# Redesigning a nanobody against a periplasmic mercury ion-binding protein

Our starting design is a nanobody that sits against the helices and neighbouring loops of a periplasmic mercury ion-binding protein from Pseudomonadota. Every structure and binding verdict here is computed, and none is measured.

The target: MRLTILLALALPPLLSFAGTPRTVMLDVRSMDCAVCPITIRKALERVPGVNEAKVDFDRKTATVTYDPERATPDALIQATTQVGYPSTLHP

The starting nanobody: QVQLQESGGGVVGPGGSLRLACAFSGRTSSIHRVAWFRQTPGEERDFVAAINWGSGGASYGDFVEGRFTITRDNAKNTVNLQMNFLKPEDTADYYCAALSLDDDGYLFDYWGQGTQVTVSS

Numbering runs sequentially along each chain, with no antibody scheme. From CDR1, His32 hydrogen-bonds to the target's Thr39, while Arg33 reaches the target's Gly84 and Tyr85. Asn52 in CDR2 hydrogen-bonds to the target's Asp32. CDR3 lays Leu99, Leu101 and Leu107 against the helices, and the framework adds Phe37 and Phe47. We compare each candidate with the working design, the best so far.

## 1. Gly105→Phe

In the Gly105→Phe variant, predicted binding is about as strong as in the starting design. This CDR3 glycine makes a backbone hydrogen bond to the target's Lys42. Phenylalanine instead rests on the target's Ile38 and bonds through its backbone to Thr39, which the binder's His32 lets go. It looks like an even trade, so we keep glycine.

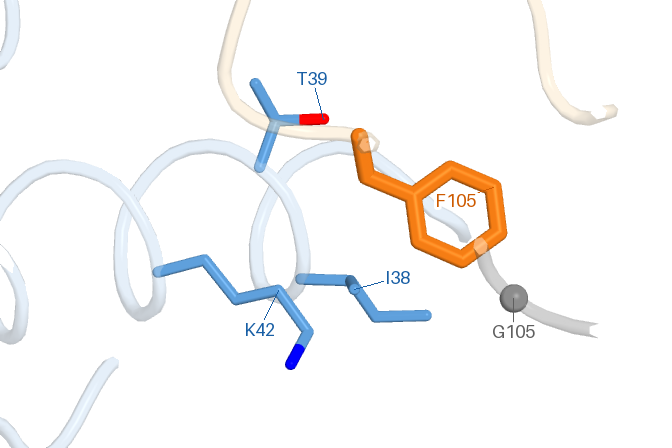
Gly105→Phe near the target's Ile38, Thr39 and Lys42, with the old binder overlaid on the new pose, the old residue gray, the new one orange and the target's residues blue. These views use one predicted model apiece and draw its polar contacts as dashes; the text follows the consensus of the predictions, so the two can differ.

## 2. Gly105→Pro

With Gly105→Pro, affinity will probably stay put. Proline has no backbone NH and makes no lasting contact, but the binder's Tyr106 settles on the target's Ile38. The lost bond to Lys42 seems dispensable. Again, glycine stays.

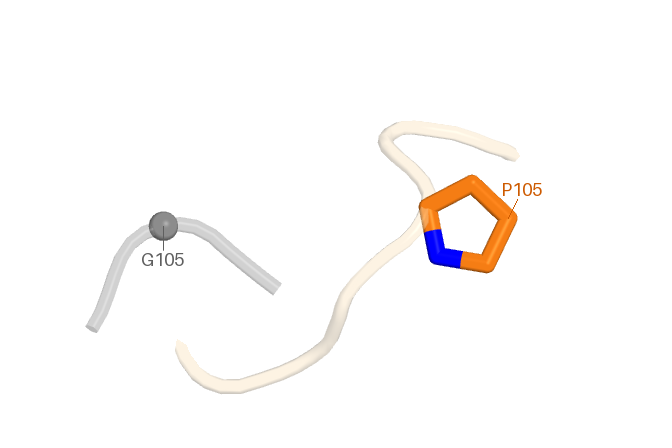
Gly105→Pro, with the old binder overlaid on the new pose and no target residue near enough to draw.

## 3. Arg33→Ile

Swap in Arg33→Ile and we expect a weaker binder. Arginine hydrogen-bonds to the backbone of the target's Gly84 and lies against Tyr85. Isoleucine is shorter and has no side-chain donor, which may matter, but we get no reliable pose to inspect. We keep arginine.

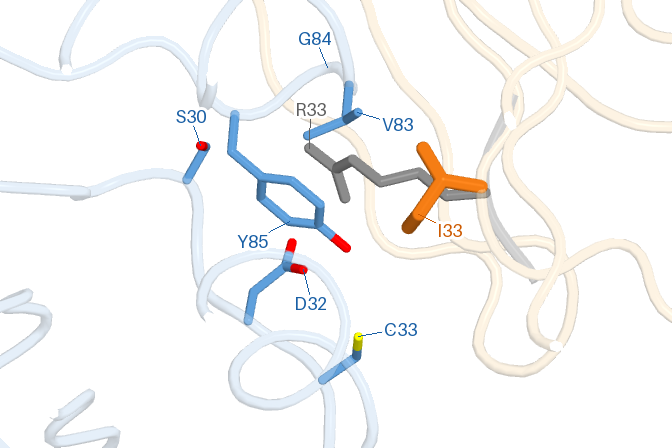
Arg33→Ile overlaid on the earlier design's pose, near the target's Asp32, Gly84 and Tyr85.

## 4. Leu99→Trp

The Leu99→Trp variant is predicted to bind far more strongly. Leucine touches the target's Val83, whereas tryptophan covers both Val83 and Gly84. Glycine leaves its backbone exposed, so a broad, flat ring plausibly fits well here. The binder's Ala50 also meets Gly84, although its Asp109 gives up a salt bridge to the target's Arg46. This becomes our working design.

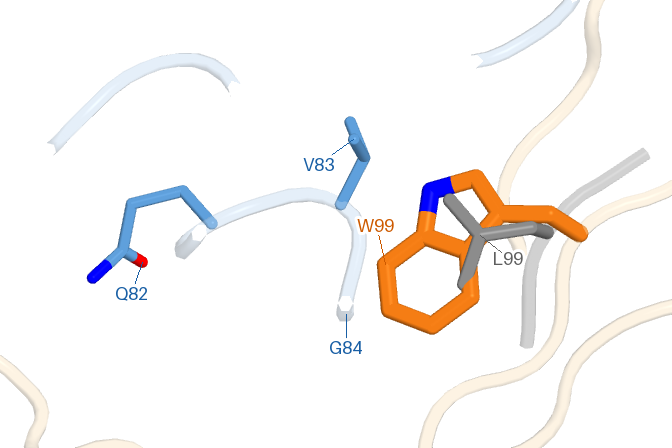
Leu99→Trp beside the target's Gln82, Val83 and Gly84.

## 5. Trp99→Asn

With Trp99→Asn, affinity will probably fall sharply. Small, polar asparagine has no steady hold on the target's Val83 or Gly84, and the whole binder shifts. Its Phe108 moves onto Val83, apparently a poor substitute. Tryptophan stays.

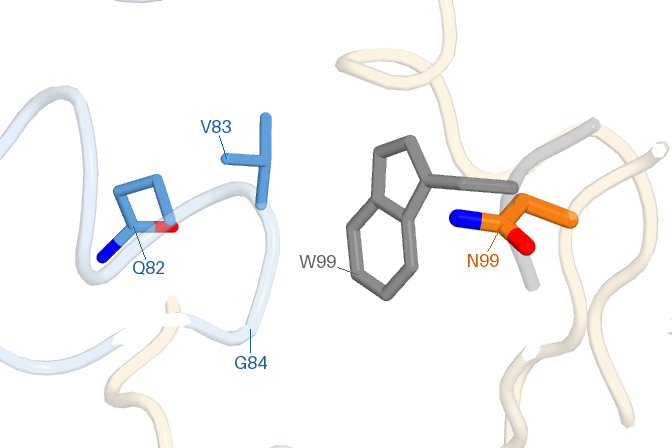
Trp99→Asn beside the target's Gln82, Val83 and Gly84.

## 6. Leu101→Asn

Swap in Leu101→Asn and the modelled binder ends up much weaker. In the working design, this CDR3 leucine nestles against the target's Val35, Ile38 and Lys42. Asparagine only grazes the first two. It is similar in size, so polarity is the likely problem on this greasy patch. We keep leucine.

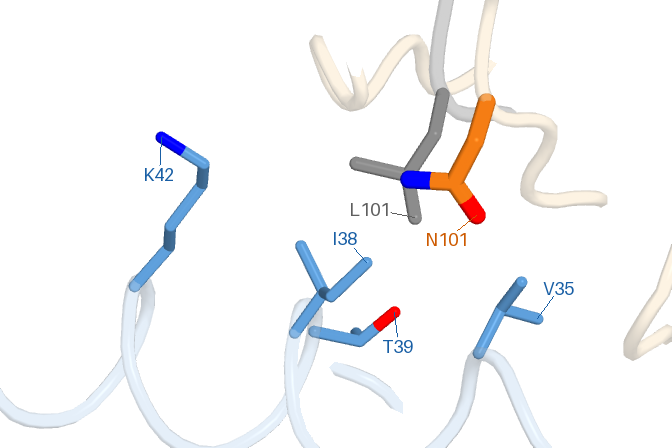
Leu101→Asn facing the target's Val35, Ile38, Thr39 and Lys42.

## 7. Arg33→Val

In the Arg33→Val variant, predicted binding is far weaker. Valine presumably cannot replace arginine's reach to the target's Gly84 and Tyr85, though the pose is too uncertain to tell. The working design stands.

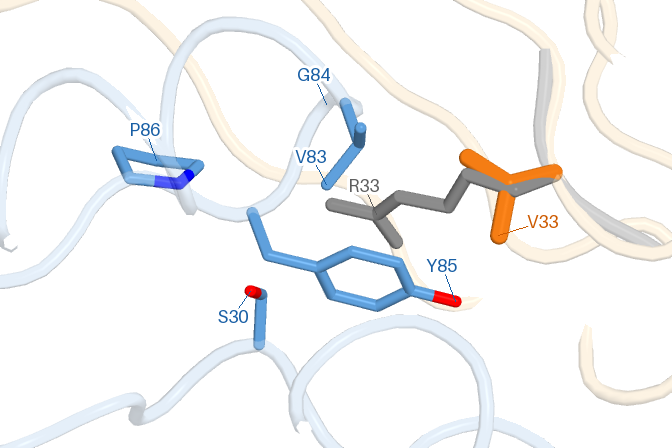
Arg33→Val overlaid on the earlier design's pose, near the target's Ser30, Gly84 and Tyr85.

## 8. Ser55→Arg

Given Ser55→Arg, affinity is expected to hold steady. This CDR2 serine hydrogen-bonds to the target's Asp32. Arginine could pair with that acid, yet it merely brushes Cys33. The backbone of the binder's Gly57 takes over the bond to Asp32, perhaps cancelling the loss. Serine stays.

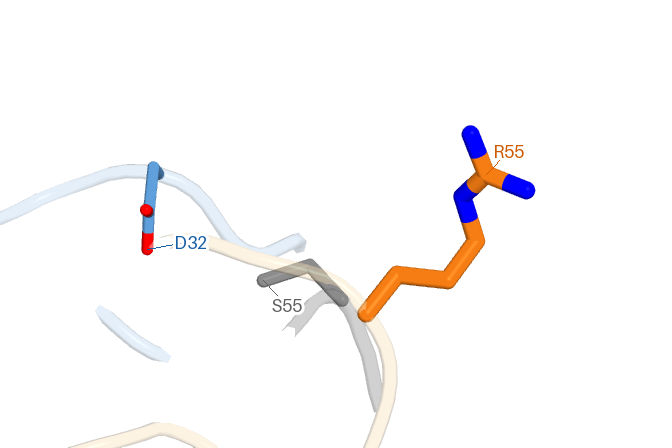
Ser55→Arg near the target's Asp32.

## 9. Asn52→His

Put in Asn52→His and we expect a much weaker binder. Asparagine hydrogen-bonds to the target's Asp32 and the backbone of Ser30. Histidine leans on Asp32 and Cys33 but makes neither bond. Its ring may be too bulky here, and we leave it behind.

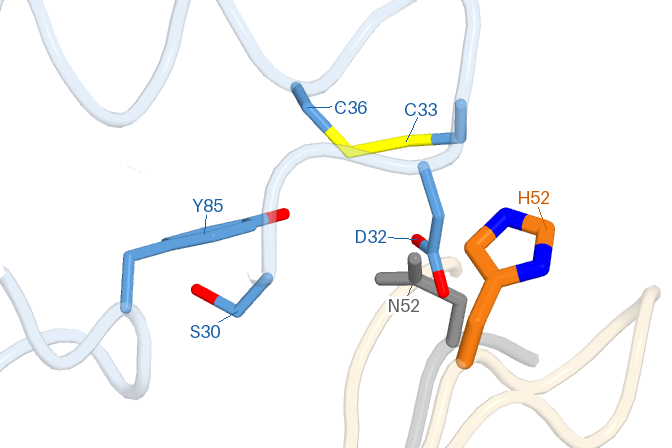
Asn52→His beside the target's Ser30, Asp32 and Cys33.

## 10. Arg33→Thr

The Arg33→Thr variant is also computed to bind far more weakly. Threonine can donate a hydrogen bond, but is probably too short to reach the target's Gly84 as arginine does. No trustworthy pose emerges, and arginine stays.

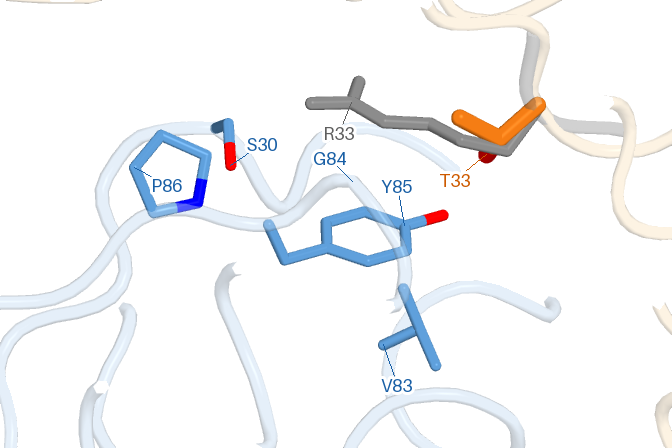
Arg33→Thr overlaid on the earlier design's pose, near the target's Ser30, Gly84 and Tyr85.

## 11. Asn52→Trp

With Asn52→Trp, affinity will probably drop a long way. Tryptophan rests on the target's Cys33 and gives up asparagine's hydrogen bonds. The binder's Arg33 gains a salt bridge to the target's Asp32, but its Ala50, Ser55 and Leu101 all lose contacts. That suggests crowding, and we discard the replacement.

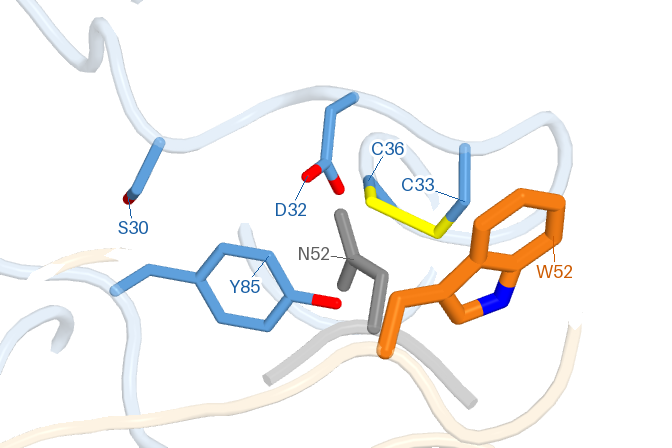
Asn52→Trp beside the target's Ser30, Asp32 and Cys33.

## 12. Trp99→Ala

Swap in Trp99→Ala and the predicted binder ends up weaker. Alanine keeps no stable contact with the target's Val83 or Gly84, and the binder's Phe108 moves onto both. That cover may explain why alanine costs less than asparagine. We keep tryptophan.

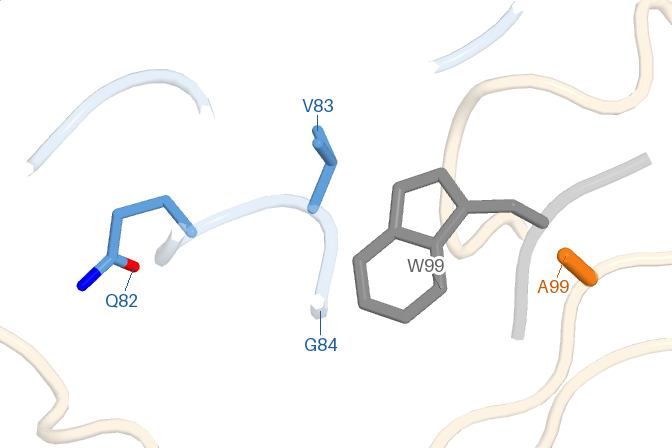
Trp99→Ala beside the target's Gln82, Val83 and Gly84.

## 13. Asn52→Gly

In the Asn52→Gly variant, predicted binding is stronger. Glycine gives up the bonds to the target's Ser30 and Asp32, and has no lasting contact itself. But the binder's Arg33 now presses on the target's Gly84, its Gly57 bonds to Asp32, and its Ser59 meets Pro86. With both rings faring badly here, we can infer that room matters more than asparagine's bonds. This is our new working design.

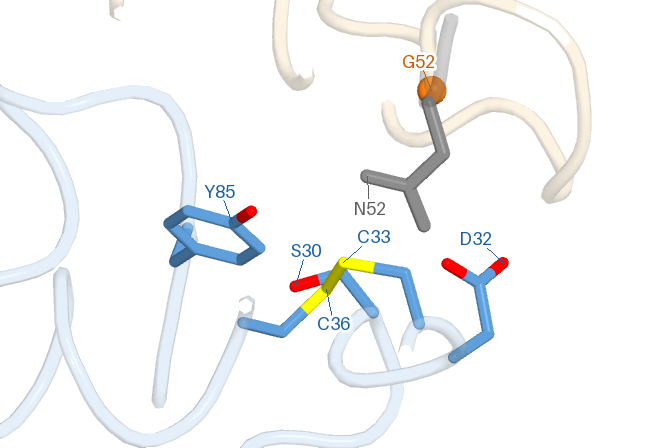
Asn52→Gly beside the target's Ser30, Asp32 and Cys33.

## 14. Arg33→His

With Arg33→His, affinity is expected to fall steeply. Yet histidine keeps the bond to the target's Gly84 backbone, still lies against Gly84 and Tyr85, and adds a hydrogen bond to Tyr85. The contacts don't explain this result, though arginine's length or positive charge may matter. Arginine stays.

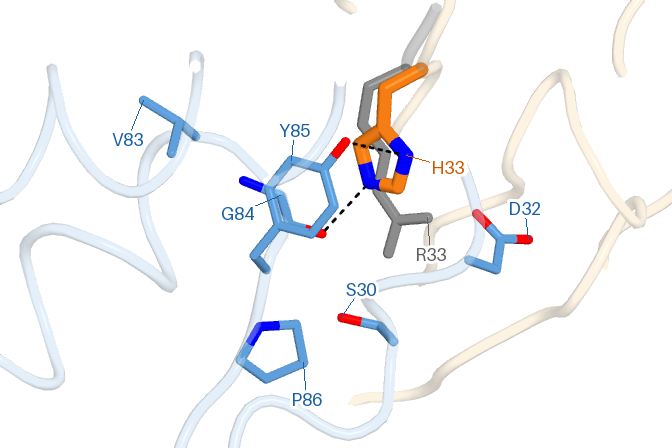
Arg33→His among the target's Asp32, Gly84 and Tyr85.

## 15. Arg33→Tyr

Bring in Arg33→Tyr and we again expect a far weaker binder. No dependable pose shows what becomes of the contacts with the target's Gly84 and Tyr85. Tyrosine is large and can donate a hydrogen bond, so those traits alone seem insufficient. We keep arginine.

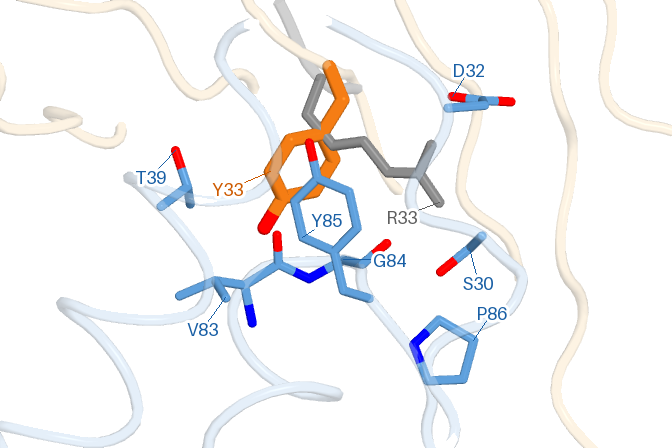
Arg33→Tyr overlaid on the earlier design's pose, near the target's Asp32, Gly84 and Tyr85.

## 16. Ser59→Pro

The Ser59→Pro variant is predicted to bind more strongly. This CDR2 serine touches the target's Pro86, while proline spans both Pro86 and Ser30. The binder's Arg33 also gains hydrogen bonds to Ser30, though its Gly57 releases Asp32. The rigid ring may both improve the fit and steady the backbone. We carry it forward.

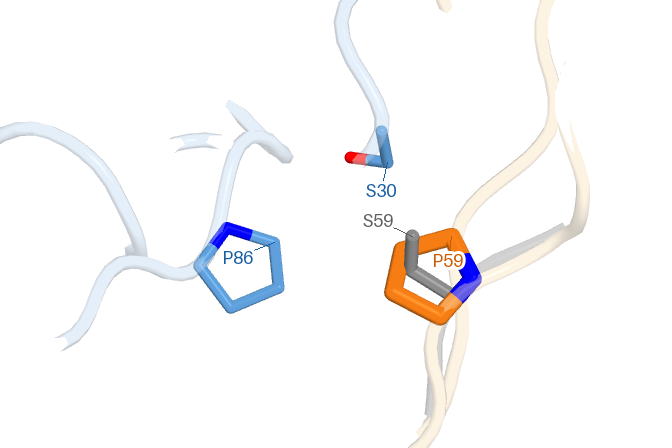
Ser59→Pro beside the target's Ser30 and Pro86.

## 17. Gly56→Arg

Given Gly56→Arg, affinity will probably change little. This CDR2 glycine only skims the target's Asp32. Arginine hydrogen-bonds to the backbone of the target's Arg29 and lies against Asp32 and Lys60. Repulsion from that positive lysine may offset the gains, and glycine stays.

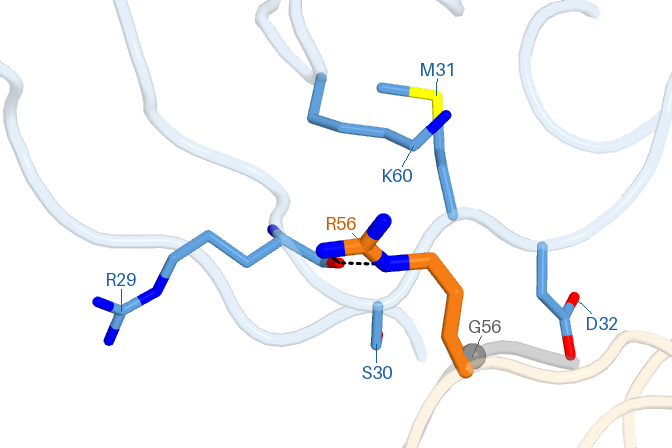
Gly56→Arg near the target's Arg29, Asp32 and Lys60.

## 18. Leu107→Val

Swap in Leu107→Val and the modelled binder behaves much like the working design. Both side chains rest on the target's Thr39 and Lys42, so a smaller hydrophobic group seems sufficient at this CDR3 position. We keep leucine.

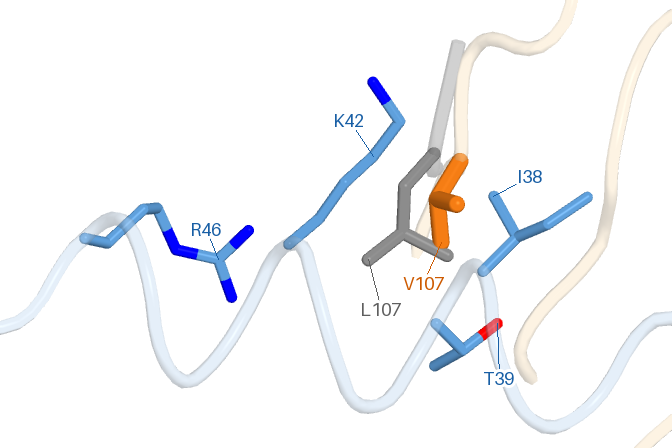
Leu107→Val facing the target's Thr39 and Lys42.

## What this target wants

The best design overall carries Asn52→Gly/Ser59→Pro/Leu99→Trp. Its interface is modelled with confidence, and it is predicted to bind far better than the starting design.

Its sequence: QVQLQESGGGVVGPGGSLRLACAFSGRTSSIHRVAWFRQTPGEERDFVAAIGWGSGGAPYGDFVEGRFTITRDNAKNTVNLQMNFLKPEDTADYYCAAWSLDDDGYLFDYWGQGTQVTVSS

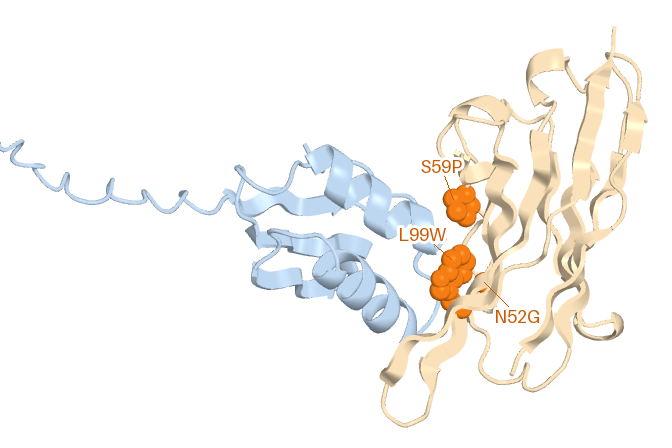
The final complex, with the target pale blue, the binder pale orange and the side chains that differ from the start as orange spheres.

On the helical side, the predictions favor hydrophobic cover: a broad aromatic at binder position 99 over the target's Val83 and Gly84, and leucine at 101 against Val35 and Ile38. The binder's His32, Phe37 and Phe47 also contribute contacts, though we never vary them.

At the target's loops, they favor arginine at binder position 33, which in the final model bonds to Ser30 and the Gly84 backbone, forms a salt bridge with Asp32, and lies against Tyr85. Beside it, they prefer glycine at 52, apparently for room, and proline at 59 against the target's Ser30 and Pro86.

Binder positions 55, 56, 105 and 107 tolerate the replacements tried, with no clear gain. What the predictions tell us to avoid is replacing Arg33, putting a bulky ring at 52, shrinking Trp99, or making 99 or 101 a polar residue such as asparagine.